# Shaping a minibinder against a glyoxalase-family protein

The target was a glyoxalase/bleomycin resistance protein/dioxygenase from Aquaspirillaceae, and the starting design was a 65-residue minibinder.

Target sequence: MPKLTVIDHIHVWVKDRAASAAWYQRILGLIPEARFAAWAEKQEGPLTLSNSSNTVRIALFEKLDAQASHAVIAFSVAGPDFLAWIDKLAGERVQAVDGRFLARDCIRDHKQAWSFYFVDPDGNPFEITSYDYSWLAAKLRN

Starting design: SNEEKRKRFKELLSDVERFAEAIPDLSEALRKSGGENSELLLSLIERLARRIPQRVRQMEEVLRQ

Predicted starting complex, target first:
């Protein structure tokens, strides 16, 4: 049986990939990946974004009538980073899936993990999750 | 209908605001890049700059209906 190793990238459809690139850079720290820059020369090609280690990769495809994805893209982070992320995204007035601005009361207890959910400007859903359950429980109960 | 026209006008205005706000962010990224991705970032800025007047023309068309 051949094996899968990692998820290499996710496709995300957006109404304007240049405007979305600015949002993903400011909000999630994802920037154009230089080795794939040529693919973005055509309007219908992907604009490929990644983190500094190239371990998180999103390909933006432009479609004028783009519909929000039903698939949630989740990122796993350590407990201290989980708190830093919710506070950063709240300060940036990022919206939860229901349209409210993110705040710490949007954090959900999944009993083995903590999560919160948000959307990009086109309504594509995202999740940040941490498995540092007990550490976060102690911090969030205070 | 007037409600449909108002909704479409607001959507077009939102695009103009979003594109205009993105340009400084991409310009700052261009300055920080040290030359890496500079042609790509410049092309993204230029596309946003072209799309703003396109949206303004569409807003004018809504007002003519």
């Amino acid at each position: 049986m051949p094996k899968l190793t990692v998820i290499d990238h996710i496709h995300v459809w957006v109404k304007d990939r240049a405007a979305s690139a600015a949002w993903y850079q400011r909000i999630l720290g994802l920037i154009p990946e230089a080795r794939f820059a040529a693919w973005a020369e055509k309007q219908e090609g992907p604009l490929t974004l990644s983190n500094s280690s190239n371990t998180v990769r999103i390909a933006l495809f432009e479609k004028l009538d783009a519909q929000a994805s039903h698939a949630v893209i989740a990122f796993s982070v350590a407990g201290p980073d989980f708190l830093a992320w919710i506070d950063k995204l709240a300060g940036e007035r990022v919206q939860a899936v229901d349209g409210r601005f993110l705040a710490r009361d949007c954090i959900r207890d999944h009993k083995q993990a903590w999560s919160f959910y948000f959307v990009d400007p086109d309504g594509n859903p995202f999740e940040i999750t941490s498995y540092d359950y007990s550490w976060l429980a102690a911090k969030l109960r205070n | 209908s007037n409600e449909e026209k108002r909704k479409r006008f607001k959507e077009l205005l939102s695009d103009v605001e979003r594109f205009a706000e993105a340009i400084p962010d991409l310009s700052e990224a261009l300055r920080k890049s040290g030359g890496e991705n500079s042609e790509l970032l410049l092309s993204l800025i230029e596309r946003l700059a072209r799309r703003i007047p396109q949206r303004v023309r569409q807003m004018e068309e809504v007002l003519r209906q």

All structures and effects on binding were computed with a model rather than measured.

The binder rested two helices and their connecting loop against the target. On its first helix, Arg18, Phe19 and Ala22 gathered around target Ala19, Leu26 touched target Ala22, and Asp25 formed a salt bridge with target Arg26. In the loop, Glu36 lay against target Ala34, and Asn37 hydrogen-bonded to the backbone of target Pro32.

On the binder's second helix, Leu40, Leu41, Leu44 and Leu48 covered a nonpolar patch that included target Pro32, Leu47, Ala18 and Ala19. Binder Arg47 hydrogen-bonded to target Gln43, and binder Arg51 paired with target Asp16 and Glu62.

Each variant carried swaps in the binder and was compared with the current lead, the best design up to that point.

## The helix faces around target Ala18 and Ala19

R18V, A22Y and L41I together gave a large predicted loss, and the binder could not be placed reliably. Valine could not reproduce binder Arg18's hydrogen bond to target Ser20 or its salt bridge to target Asp122, and tyrosine may have crowded target Ala19. No single swap could be blamed.

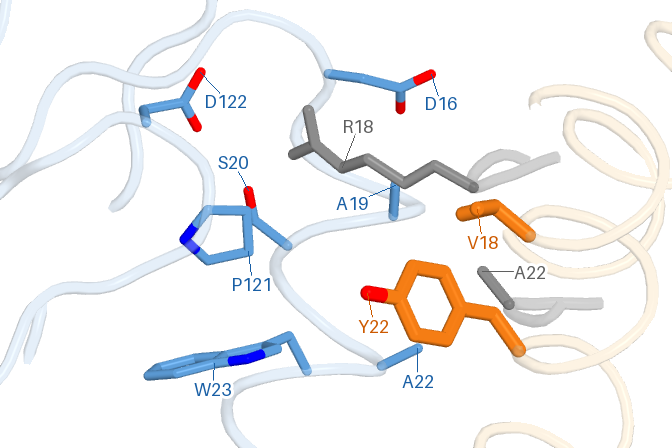
R18V and A22Y are shown near target Ala19, Ser20, Trp23 and Asp122, with old side chains in gray, new ones in orange and target residues in blue. Only one of the repeated predictions is pictured each time, with dashes for its possible hydrogen bonds; some don't hold up in repeat predictions, and the text doesn't count them.

The variant with R18F, A22F and L26F was predicted to bind far more weakly. The original side chains had rested on target Ala19 and Ala22. Aromatic rings may have been too bulky for so close an approach between helices, though no dependable structure emerged to show it.

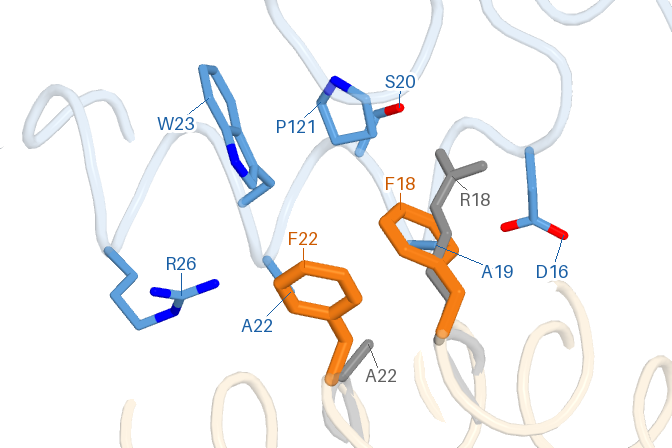
R18F and A22F are laid onto the earlier design's pose beside target Ala19, Ala22 and Trp23.

For F19N, A22F and L44M, the predicted effect was strongly negative, and the binding position became uncertain. The swaps removed a ring from target Asp16 and Ala19 and altered the side chain covering target Ala18 and Leu47. An aromatic residue at binder position 22 was a suspect shared with both earlier variants.

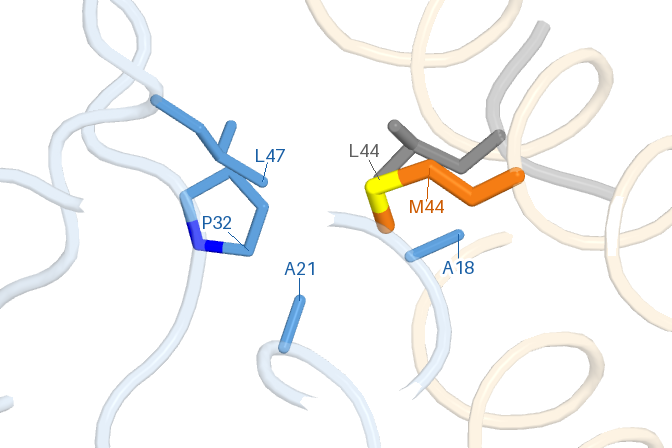
L44M appears with target Ala18, Ala21, Pro32 and Leu47.

L48P alone was predicted to destabilize the complex greatly, leaving no credible bound arrangement. The leucine had covered target Ala18 and Ala19. Proline has less reach and lacks the backbone hydrogen-bond donor a helix needs, so it probably harmed both packing and helix shape.

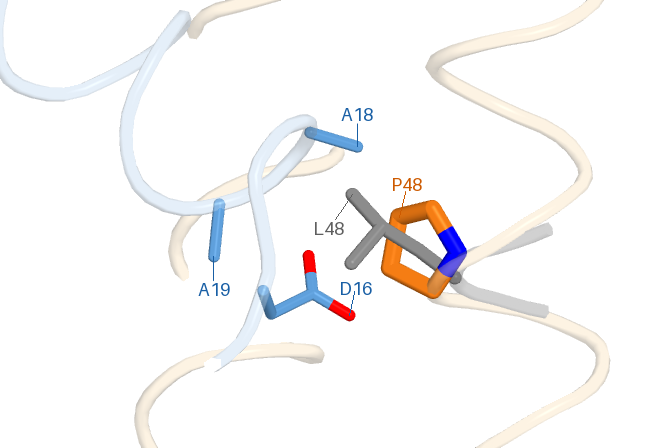
L48P is shown beside target Asp16, Ala18 and Ala19.

## The Pro32 patch and the first helix

L41Y was predicted to strengthen binding, and this variant became the current lead. Like the leucine, the tyrosine lay against target Pro32. Aromatic faces often stack well on proline rings, which may explain the gain. Elsewhere, binder Arg18 lost its steady contacts with target Ala19, Ser20 and Asp122, suggesting that these were dispensable.

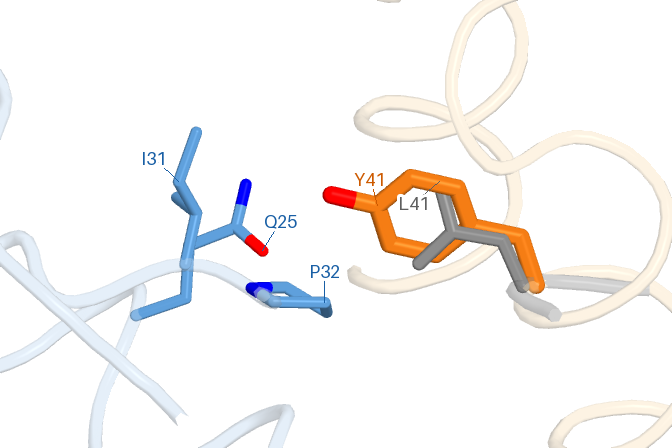
L41Y appears with target Gln25, Ile31 and Pro32.

A22G brought a predicted loss. The binder's alanine had grazed target Ala19 and Ala22, whereas glycine grazed only the latter. New packing of binder Asp25 on target Arg26, and of binder Arg51 on target Asp16, did not compensate. The missing methyl group or glycine's flexibility may have mattered in this sequence.

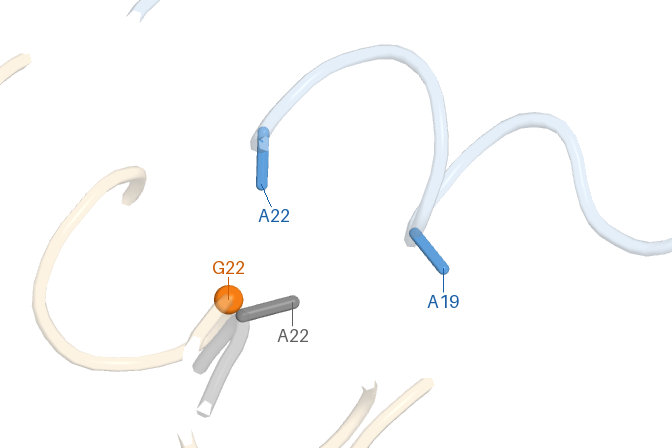
A22G is shown opposite target Ala19 and Ala22.

Combining N37Y, L40V and R51K was predicted to weaken binding sharply, and the new contacts could not be established. Binder Asn37 had bonded to the backbone of target Pro32, Leu40 had covered target Pro32 and Leu47, and Arg51 had bridged target Asp16 and Glu62. Valine and lysine kept the general chemistry of the residues they replaced, but perhaps not the geometry.

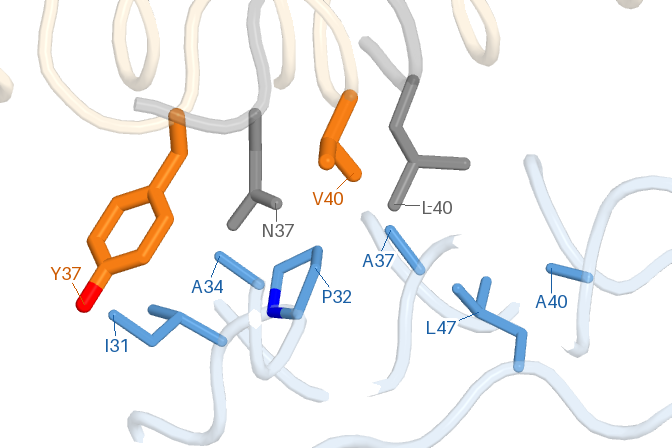
N37Y and L40V appear among target Pro32, Ala34, Ala37 and Leu47.

With R18L, F19K, E21Q and L42R, the binder was predicted to bind more tightly, and all four swaps joined L41Y in the current lead. Binder Leu18 settled on target Ala19 and Pro121, which the arginine had only brushed. Lys19 gave up phenylalanine's contact with target Ala19 but added a salt bridge to target Asp16. Binder Gln21 only skimmed target Arg26, and Arg42 made no lasting contact. A better chemical match at binder positions 18 and 19 was a plausible cause, although neither swap was tested alone.

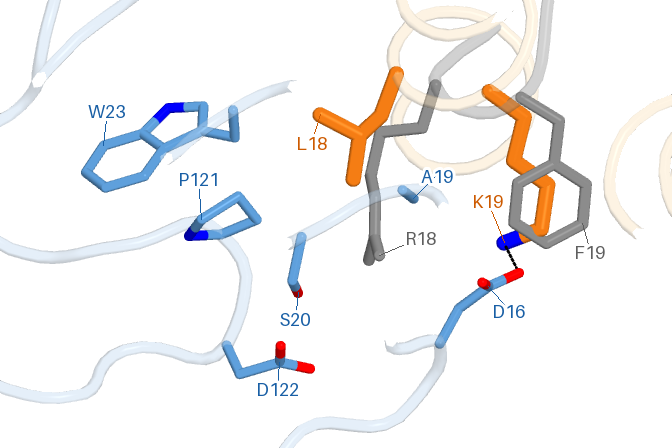
R18L and F19K are shown with target Asp16, Ala19, Pro121 and Asp122.

## The leucine stripe and its rim

K19R, L26M, L44H and L48H produced a large predicted loss, with no trustworthy placement of the binder. The leucines at binder positions 44 and 48 had covered target Ala18, Ala19 and Leu47, a surface that offers polar histidines few hydrogen-bond partners. The swaps facing target Asp16 and Ala22 could also have contributed.

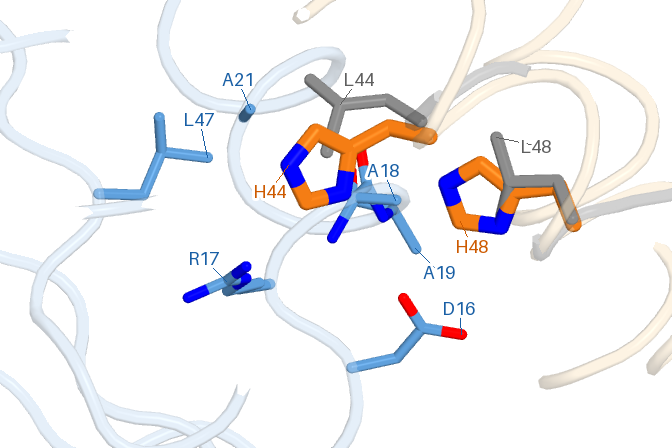
L44H and L48H are laid onto the earlier design's pose near target Ala18, Ala19 and Leu47.

The predicted effect of A29V was negative. Valine packed against target Gln25, which alanine had scarcely reached, so added contact did not ensure a gain. Binder Arg47 also came close to target Arg17, and repulsion between these positive charges may have contributed.

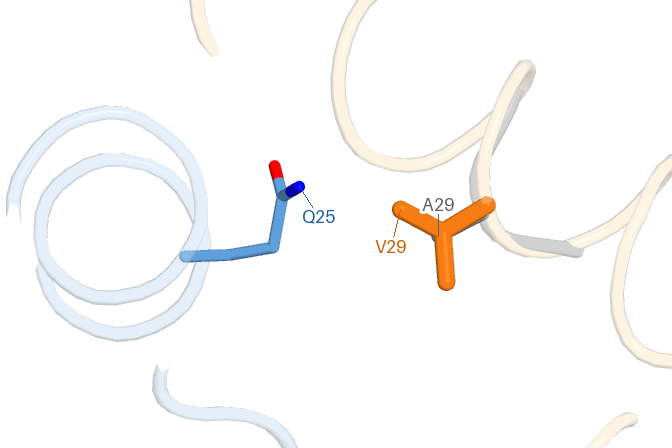
A29V appears next to target Gln25.

L48Y was predicted to weaken binding severely. The leucine had fitted against target Ala18 and Ala19, but with tyrosine no convincing complex formed in the model. The swap that had helped at binder position 41 was probably too bulky or rigid here.

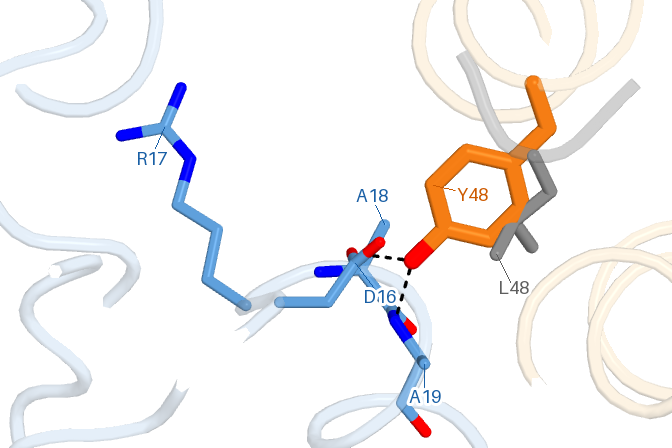
L48Y is shown with target Asp16, Arg17, Ala18 and Ala19.

Together, L40N, L44T and R51N were predicted to destabilize the complex greatly, and its geometry was left unresolved. Polar side chains replaced the leucines over target Pro32, Leu47 and Ala18, while neutral asparagine could not form salt bridges with target Asp16 and Glu62. The costs to packing and charge pairing may have added up.

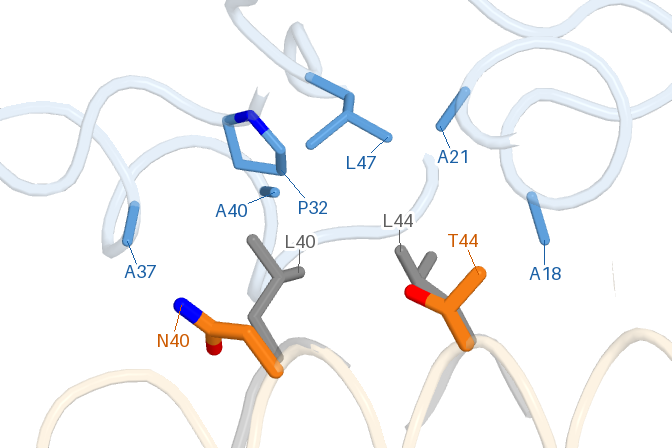
L40N and L44T are laid onto the earlier design's pose beside target Ala18, Pro32 and Leu47.

The variant carrying K19L, A22E and L44I was predicted to bind much more weakly and had no well-defined position on the target. It gave up lysine's pairing with target Asp16, put a charge near target Ala19 and Ala22, and changed the branching over target Ala18 and Leu47. Any of these could have been costly.

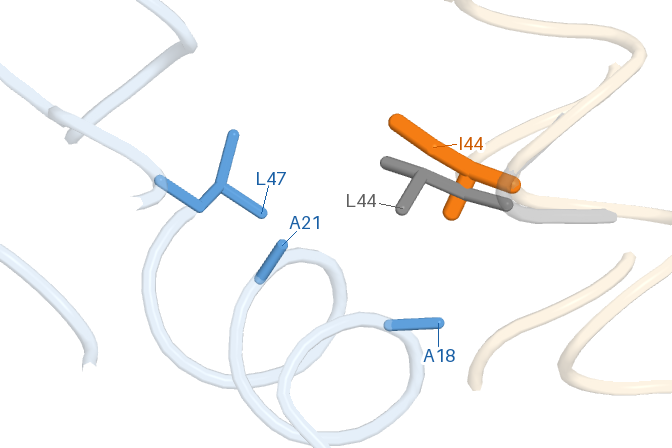
L44I is laid onto the earlier design's pose near target Ala18, Ala21 and Leu47.

## Binder position 22 and residues away from the interface

A22G, now made in the lead containing Leu18 and Lys19, left predicted binding essentially unchanged and was not kept. Glycine again lost the light touch on target Ala19. This time binder Leu18 reached target Trp23, Gln21 packed against target Arg26, and Asp25 gained a backbone hydrogen bond with target Gln25. These contacts may have offset the cost seen earlier.

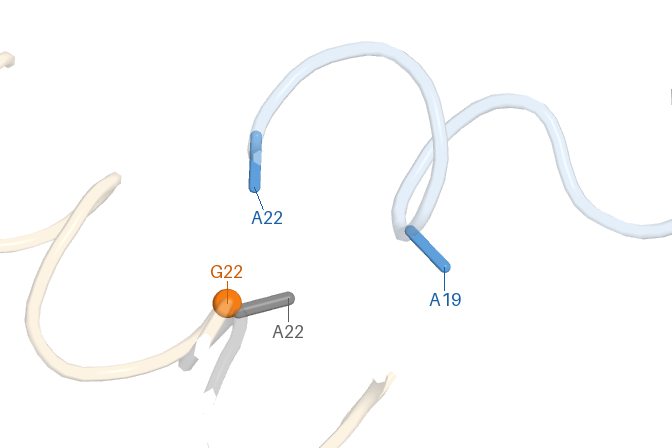
A22G appears beside target Ala19 and Ala22.

I23V, A49Q and R50K yielded a predicted gain and were carried into the current lead. None of these binder positions touched the target steadily before or after, so the contacts did not explain the result.

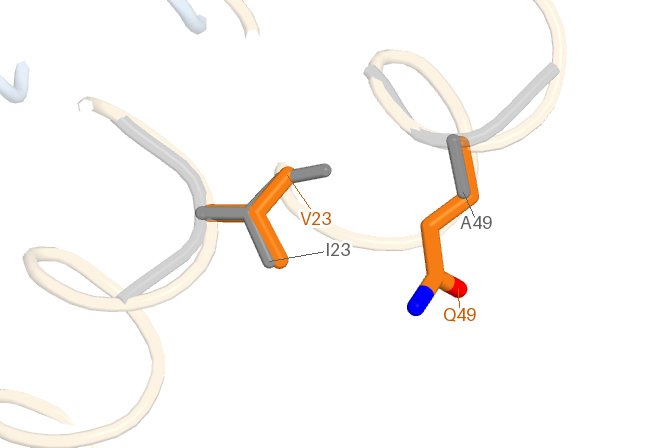
I23V and A49Q are shown with no target residue close enough to be drawn.

On its own, A22F had a strongly negative predicted effect. Where alanine had made only glancing contact, the ring pressed on target Ala19, Ala22 and Trp23. Binder Gln21 gained a hydrogen bond to target Arg26 and binder Arg47 met target Ala18, but binder Leu18 lost its packing on target Ala19. The ring may have wedged the helix out of a better fit, consistent with the earlier variants that were aromatic here.

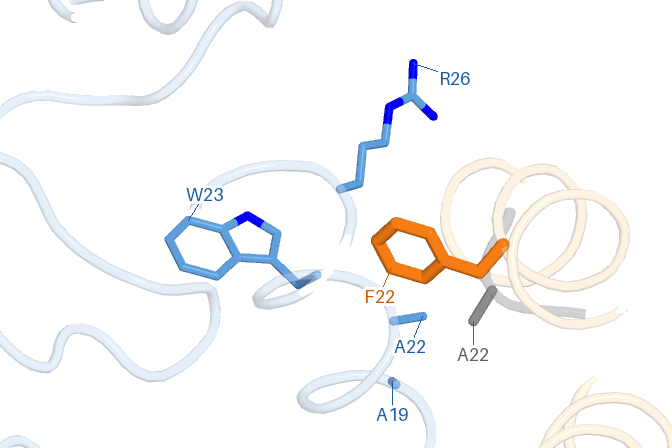
A22F appears with target Ala19, Ala22, Trp23 and Arg26.

## The loop and the second helix

E36A, R47S and L48F led to a large predicted loss, without a reliable model of the complex. Binder Glu36 had touched target Ala34, and Arg47 had bonded to target Gln43. Both were shortened, while phenylalanine over target Ala18 and Ala19 may have posed the same problem as tyrosine.

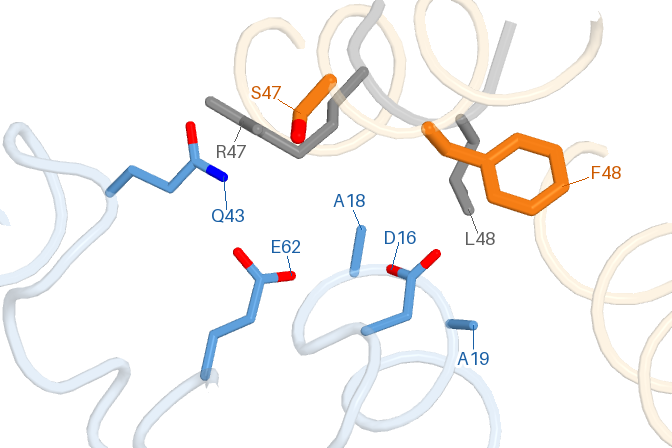
L48F and R47S are shown near target Ala18, Ala19, Gln43 and Glu62.

The combination of E36R, L44V, R47K and L48F was predicted to bind far more weakly, and its placement was uncertain. It reversed a charge beside target Ala34 and shortened the side chains reaching target Leu47 and Gln43. A ring at binder position 48 was again a suspect, though its share could not be separated.

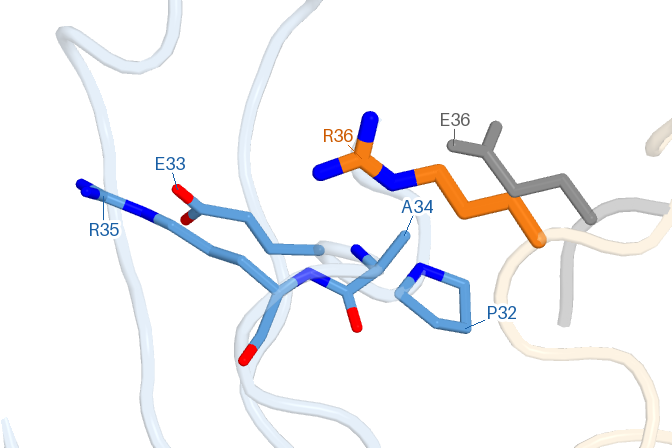
E36R is laid onto the earlier design's pose beside target Pro32, Glu33, Ala34 and Arg35.

E36A, L44N, L48M and R51E were predicted to weaken binding. Binder Ala36 and Asn37 lost contact with target Ala34, and Asn44 touched target Ala18 but no longer target Leu47. Glu51 replaced arginine's salt bridges with a like charge near target Asp16, which also lost its packing with binder Lys19. However, flexible Met48 still covered target Ala18 and Ala19, and binder Arg47 formed a new salt bridge to target Asp16. Both may have limited the loss.

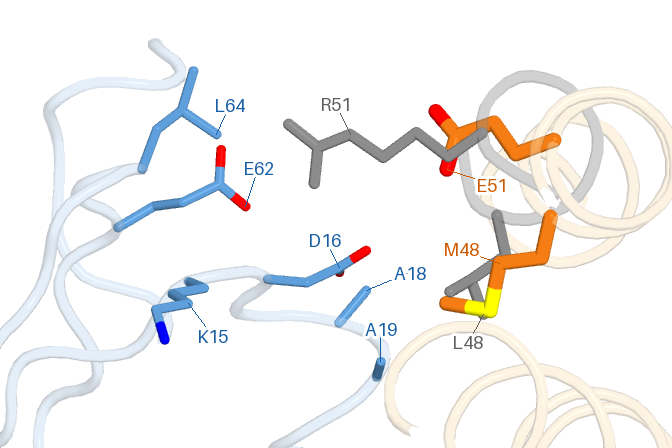
L48M and R51E appear with target Asp16, Ala18, Ala19 and Glu62.

## The whole interface

The best design carried R18L, F19K, E21Q, I23V, L41Y, L42R, A49Q and R50K. It was predicted to bind far more tightly than the starting design, and its interface was modelled with confidence.

Final design: SNEEKRKRFKELLSDVELKAQAVPDLSEALRKSGGENSELYRSLIERLQKRIPQRVRQMEEVLRQ

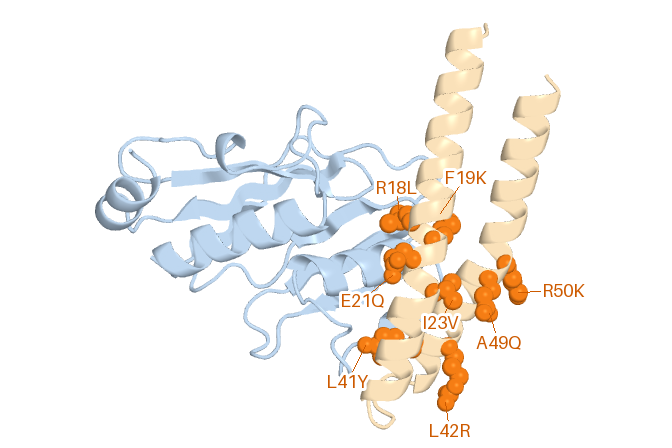
The whole final complex is shown with the target in pale blue, the binder in pale orange and side chains that differ from the start as orange spheres.

The predictions favored a nonpolar stripe of binder Leu40, Leu44 and Leu48 over target Pro32, Leu47, Ala18 and Ala19, with binder Tyr41 against target Pro32. Around it, they favored binder Leu18 on target Ala19 and Pro121, and positive side chains at binder positions 19 and 51 facing target Asp16, with Arg51 also reaching target Glu62. The best design also kept the polar contacts of binder Asp25, Asn37 and Arg47, none of which was tested alone.

The most direct evidence came from single swaps in the binder, which favored alanine at positions 22 and 29, tyrosine at 41 and leucine at 48. The predictions went most clearly against a bulky ring at 22 and proline or tyrosine at 48. Combined swaps also suggested avoiding polar residues in the leucine stripe and a negative charge facing target Asp16.